Student: Which surface does this nanobody cover on its target, a heavy-metal-associated domain-containing protein from Bacilli?

Target: MKTYRMTVRGMTCTGCEQHVARALGAIGAKLMDVSFQRGEAVFALPEDTDVDMARQAVQNAHYEPGDIFRLFLG

Starting nanobody: ELQLVESGGGLVQAGGSLTVSCAASGRTSSILLMGWSRQAPGKERELVAVITSNGNTAYADTVKGRFTISRDNAKNTLYLQMNSLKPEDTAMYYCAAALISRPSVTYWGQGTQVTVSG

Folding the sequences together gives this model.
Amino acid sequence: MKTYRMTVRGMTCTGCEQHVARALGAIGAKLMDVSFQRGEAVFALPEDTDVDMARQAVQNAHYEPGDIFRLFLG
Amino acid sequence: ELQLVESGGGLVQAGGSLTVSCAASGRTSSILLMGWSRQAPGKERELVAVITSNGNTAYADTVKGRFTISRDNAKNTLYLQMNSLKPEDTAMYYCAAALISRPSVTYWGQGTQVTVSG
């Protein structure tokens, strides 16, 4: 499993958080935290899932993805 | 600065159980998430479990159903309960943390050795 932190712009409420969580869940992500206040999502992906799918999922849900940081790389 | 210190590693027979702990000190109020990684001899380090400050968890498929991550926020201590241990679980187990304010920085502990025999 790989864990990521991704900037997500355009979220303004908890309803937006739920939409982003749903979009990421559809590509197989385990949602760990989504915060409209911090403008970010924290999620885990299966080893064989390309993180660019997460960027596309957020764009398709009509939010703006930003920087992606892989957590606990080492 | 955030410091992480692991403990509780040791020798255990296959099928046995063991809990490893990680004491966090310093800038603990800004922790976004914590996790356990492991590295066996000759293998790459792999992430086995993570937990966020709000209590959400995720596990590697290789440990799912056998390992449980938890934290005691009052003690700033992270735990990994390992059940049904196998020889392939033998590794150095490392505590890790990420802070809200430092998105690209991982803090690591020194590791604790877990050896599963039989």
């Amino acid at each position: 499993m790989k864990t990521y932190r991704m900037t997500v712009r355009g979220m303004t409420c908890t309803g937006c958080e739920q939409h982003v969580a749903r979009a990421l869940g559809a590509i197989g992500a385990k949602l760990m935290d989504v915060s409209f206040q911090r403008g970010e999502a924290v999620f885990a992906l299966p080893e064989d899932t390309d993180v660019d799918m997460a960027r596309q999922a957020v764009q398709n849900a009509h939010y703006e993805p930003g920087d992606i940081f892989r957590l606990f790389l080492g | 600065e955030l410091q992480l210190v692991e403990s509780g590693g040791g020798l255990v027979q296959a099928g046995g159980s063991l809990t490893v702990s990680c004491a966090a000190s310093g800038r603990t109020s800004s922790i976004l998430l914590m996790g356990w990684s492991r590295q066996a001899p000759g293998k790459e380090r792999e992430l086995v479990a993570v937990i966020t400050s709000n209590g959400n968890t995720a596990y590697a498929d290789t440990v799912k159903g056998r390992f449980t991550i938890s934290r005691d926020n009052a003690k700033n201590t992270l735990y990994l309960q390992m059940n049904s241990l196998k020889p392939e679980d033998t590794a150095m187990y490392y505590c890790a943390a990420a802070l809200i304010s430092r998105p690209s920085v991982t803090y690591w502990g020194q590791g604790t050795q877990v050896t599963v025999s039989g």

Tutor: It covers a face of strands and the C-terminal tail. With each chain numbered sequentially, CDR2 lies over target M32 and D33, CDR3 reaches target R5 and F69, and loop and framework residues surround target F72. All structures and outcomes here are computed, without experimental confirmation.

Student: What happens in the first round, with N56M and A96R?

Tutor: The modelled interface deteriorates sharply. Binder N56 originally hydrogen-bonds to the target M32 backbone, and A96 rests against target F72. The variant has no reliable pose. Losing that bond or burying a charge could be responsible.

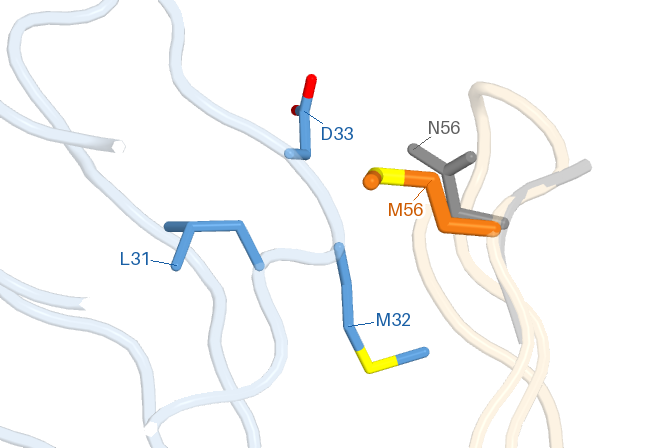
N56M laid onto the earlier pose near target L31, M32 and D33, with the old side chain gray, the new orange and target residues blue. Each close-up shows one of several predicted models, with close polar atoms joined by dashes; the text goes by what most predictions agree on, which may be fewer bonds.

Student: And A58V with T106I?

Tutor: They score about level with the start, which stays. In CDR2, valine adds target M1 and K30 to alanine's M32 contact. In CDR3, position 106 trades target F72 for L71 and L73, while binder L33 and L47 also leave F72. Gains and losses may cancel.

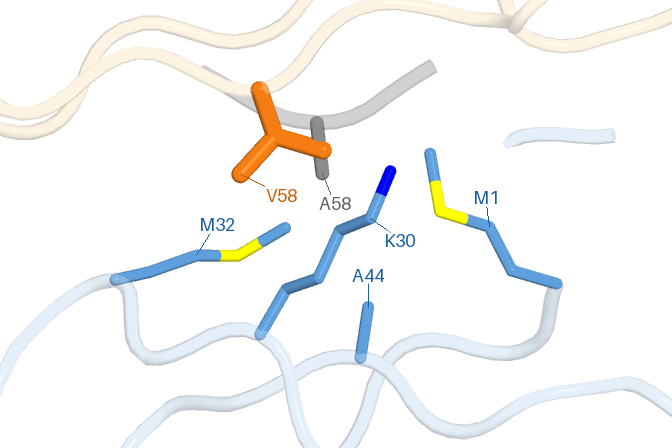
A58V beside target M1, K30, M32 and A44.

Student: What does L32F do in CDR1?

Tutor: It scores far below the start. Leucine touches target R5, and phenylalanine also reaches D33 and V42. The added contacts don't explain the drop, though a large ring may suit these charged neighbors poorly.

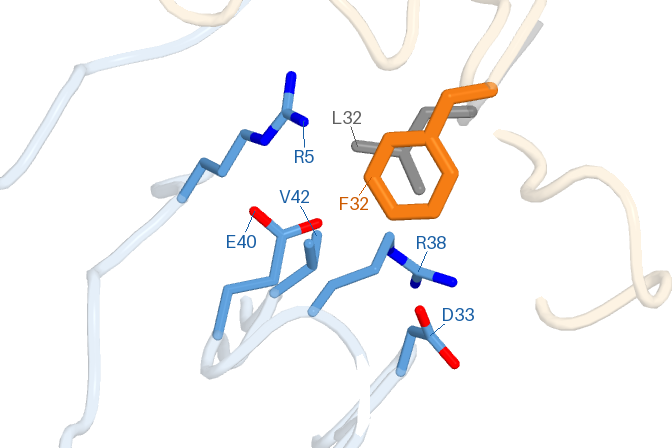
L32F among target R5, D33 and V42.

Student: How about A58Y?

Tutor: The modelled interface deteriorates greatly. Tyrosine meets target K30 as well as M32, but the pose shifts, and binder L33 exchanges target L71 and F72 for L73. The ring may be too bulky for the original arrangement.

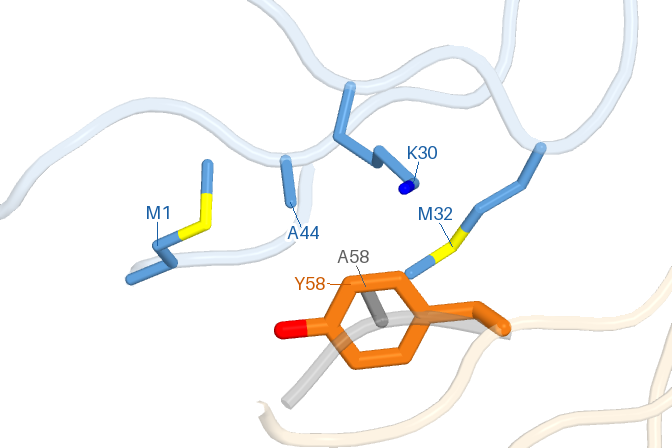
A58Y near target K30 and M32.

Student: What if L32E comes with V50M?

Tutor: That pair scores far below the start. Binder L32 had leaned on target R5, and V50 in CDR2 on target M32 and F72. Glutamate might seem a natural partner for arginine, but the variant cannot be placed confidently, so its contacts are unknown.

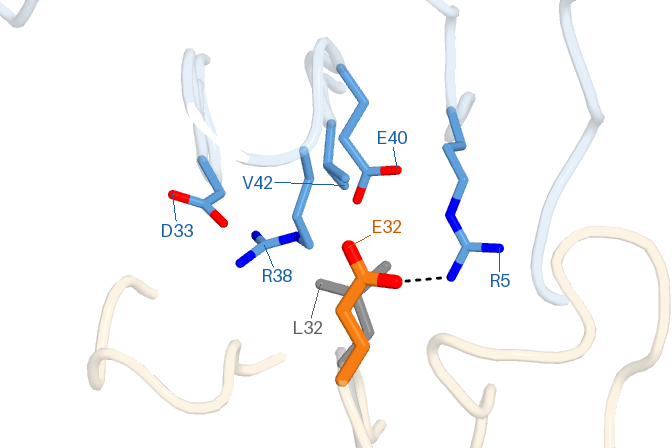
L32E with target R5, D33, R38 and E40.

Student: And L33F, next door in CDR1?

Tutor: Here too the modelled interface deteriorates severely. Phenylalanine keeps leucine's contacts with target L71 and F72 and adds D33 and V42, while framework L47 loses target M1. Crowding is a plausible cause.

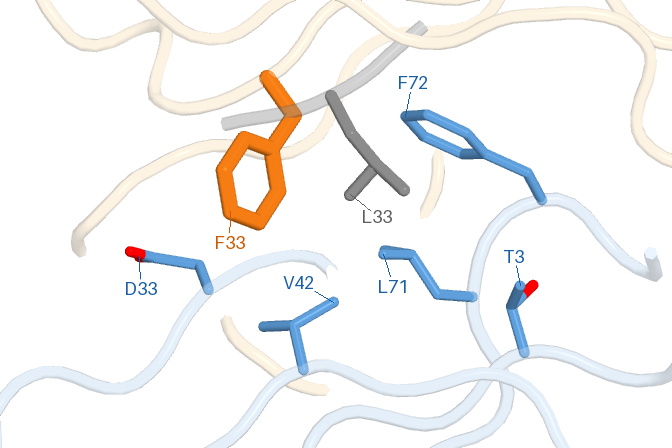
L33F amid target D33, V42, L71 and F72.

Student: What comes of V50L and I51Y in CDR2?

Tutor: They score far below the start. Leucine extends beyond target M32 and F72 to M1 and T3, but binder L33 loses target L71, and A98 loses target F72. Neither residue at 51 steadily touches the target, so any effect there is probably indirect.

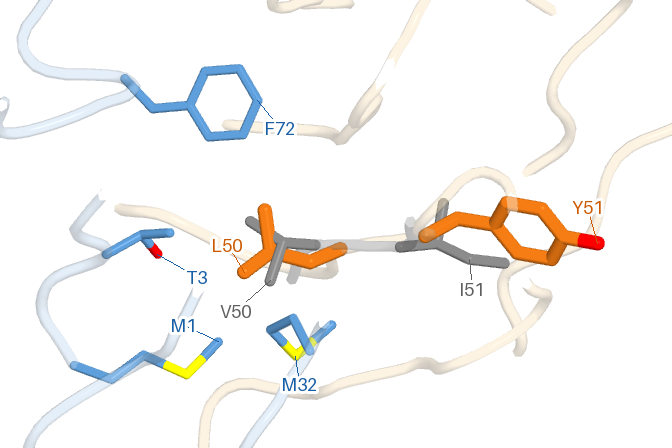
V50L and I51Y with target M1, T3, M32 and F72.

Student: How do M34W and S104K fare?

Tutor: The modelled interface deteriorates. Position 34 in CDR1 still only grazes target F72, position 104 in CDR3 still meets target F69, and binder T52 gains a hydrogen bond to the target M32 backbone. These contacts leave the decline unexplained.

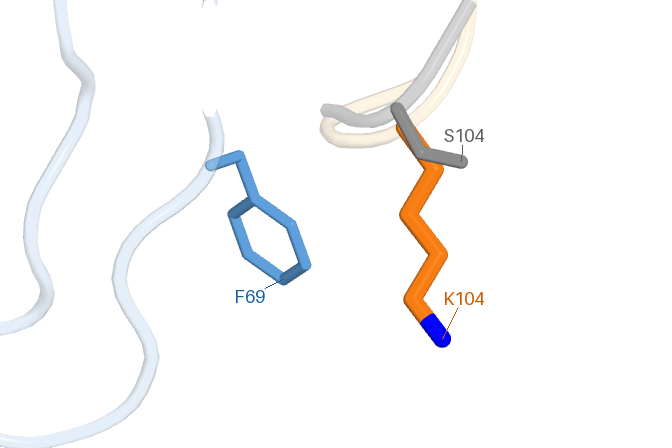
S104K beside target F69.

Student: What about N56F with A98I?

Tutor: This variant scores far below the start. Phenylalanine touches target M32 but cannot make asparagine's hydrogen bond. The pose moves, with position 98 in CDR3 leaving target F72 for L71 and L73. Either edit could be costly.

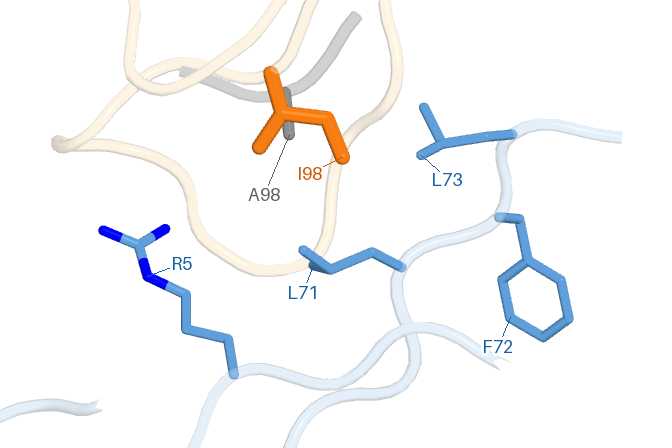
A98I near target L71, F72 and L73.

Student: And A98V alone?

Tutor: The modelled interface holds about steady, so the start remains the best design so far. Valine keeps alanine's contact with target F72 and adds L71, suggesting room for a little more bulk.

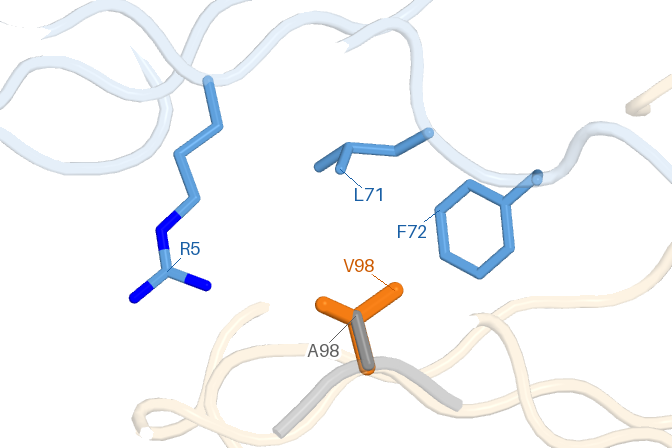
A98V near target R5, L71 and F72.

Student: What does L33I bring?

Tutor: The modelled interface improves, and I33 carries forward. Like leucine, it touches target L71 and F72, while binder T52 gains a hydrogen bond to the target M32 backbone. Branching closer to the backbone may fit better without adding volume.

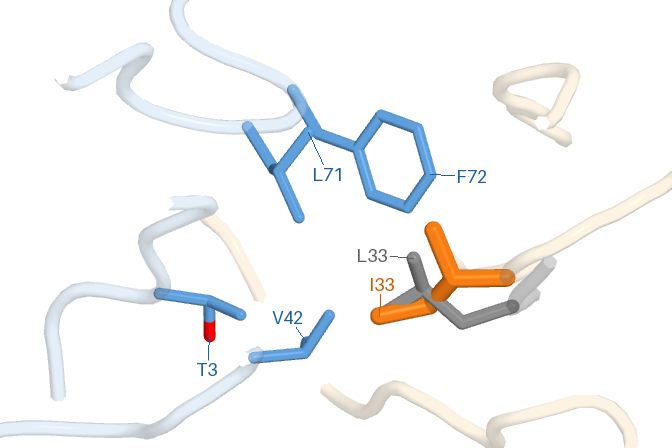
L33I with target T3, V42, L71 and F72.

Student: What follows from adding P103K and S104G in CDR3?

Tutor: They score above the best design so far, and both are kept. Lysine retains proline's contacts with target R5 and F69 and adds a salt bridge to target E40. Glycine largely gives up serine's contact with F69. Charge pairing or loop flexibility could each contribute.

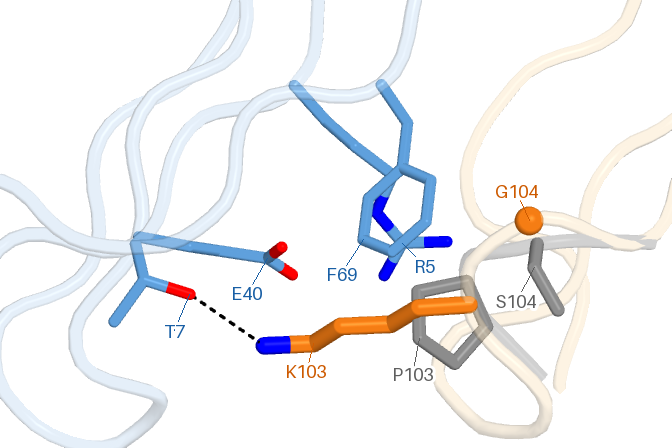
P103K and S104G by target R5, E40 and F69.

Student: Then A97H with K103Q?

Tutor: The modelled interface deteriorates. Neutral glutamine still meets target R5 and F69 but loses the salt bridge, while binder position 97 only brushes target F72 either way. The lost charge may matter, although histidine could also disturb CDR3.

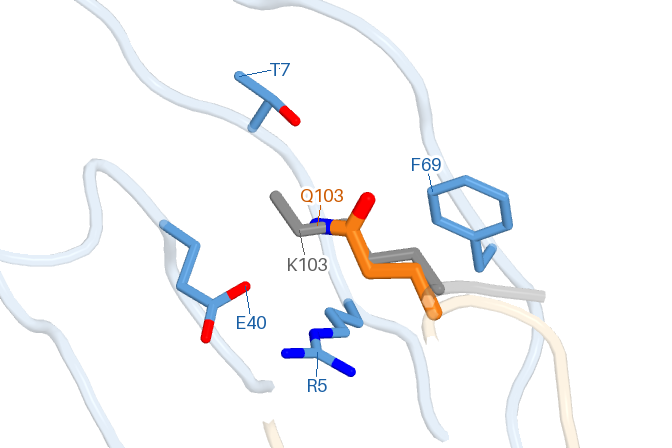
K103Q by target R5, E40 and F69.

Student: How about A96V and T106M?

Tutor: They score much like the best design so far and are not kept. Both positions stay against target F72, and methionine also reaches L71. The extra hydrophobic bulk brings no evident net benefit.

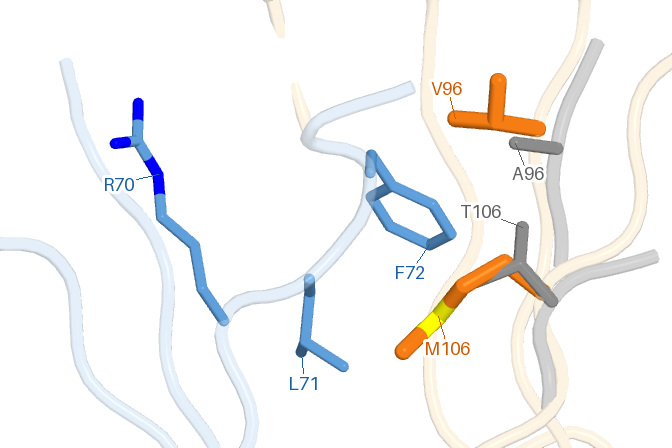
T106M and A96V alongside target R70, L71 and F72.

Student: And I33V with N56F?

Tutor: That round scores below the best design so far. The shorter valine keeps target F72 but loses L71, and phenylalanine again forfeits the hydrogen bond to target M32. A new bond from binder S37 to the target F72 backbone apparently fails to compensate.

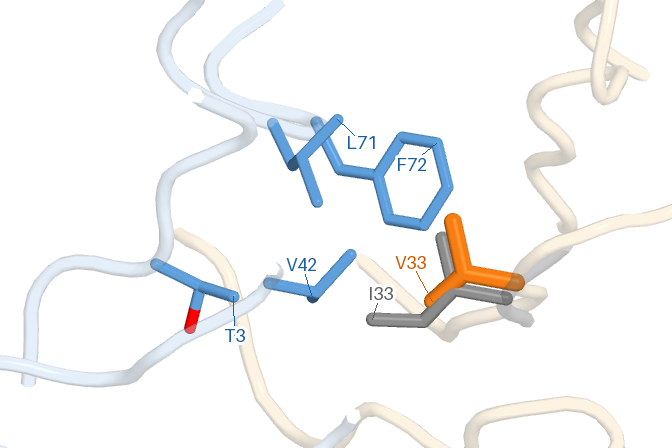
I33V with target T3, V42, L71 and F72.

Student: What do T52S and T106D do?

Tutor: The modelled interface improves, and both edits stay. In CDR2, serine preserves threonine's packing and hydrogen bond with target M32. Aspartate remains against target F72 and adds a hydrogen bond to its backbone, which may steady the tail, though neither edit is tested alone. Meanwhile, binder I33 swaps target L71 for M32, A58 swaps target M32 for K30, and K103 loses its salt bridge, so that bridge seems dispensable.

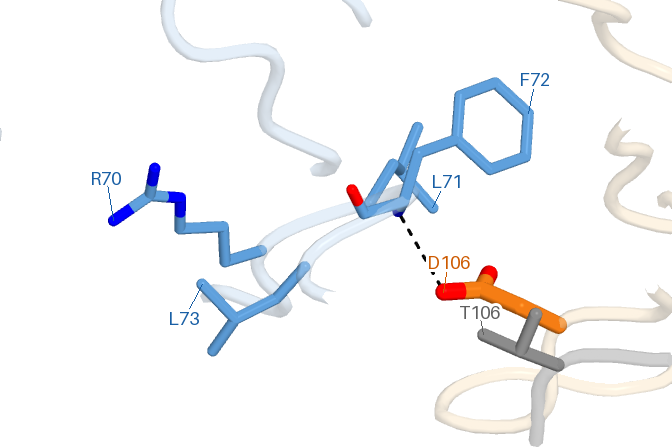
T106D alongside target R70, L71, F72 and L73.

Student: Which design is best overall?

Tutor: The one carrying L33I, T52S, P103K, S104G and T106D. It scores far above the start, with a confidently predicted interface.

Final nanobody: ELQLVESGGGLVQAGGSLTVSCAASGRTSSILIMGWSRQAPGKERELVAVISSNGNTAYADTVKGRFTISRDNAKNTLYLQMNSLKPEDTAMYYCAAALISRKGVDYWGQGTQVTVSG

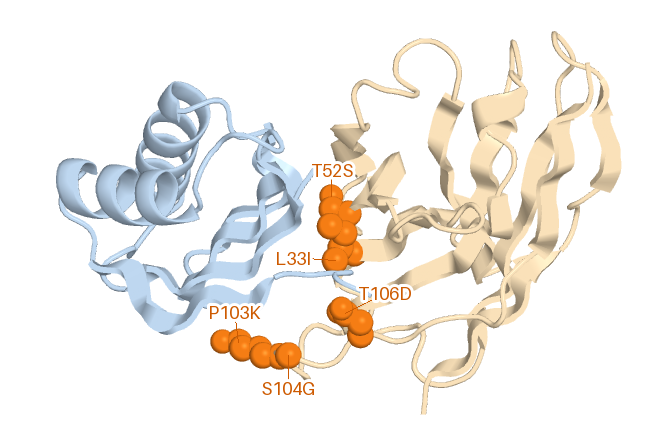
The final complex, with the target pale blue, the binder pale orange and side chains that differ from the start as orange spheres.

Student: So what does this target want from a binder?

Tutor: The predictions favor a hydrophobic cradle for target F72, built from binder I33, L47, V50, W108 and small side chains at 96 and 98. Isoleucine at 33 is the only improvement isolated by a single edit.

They also favor polar side chains that bond to the target's backbone: binder S52, N54 and N56 at target M32, and binder D106 at target F72. Target R5 is held by the backbone of binder L99 and I100, with L32 and K103 packed alongside. Support for K103 and G104 comes as a pair, as it does for S52 and D106.

They argue against aromatic rings at binder positions 32, 33 and 58. Every variant replacing N56 also scores lower, though always with another edit. Extra contacts alone are a poor guide, so preserve the fit around target F72 and the hydrogen bonds to target M32.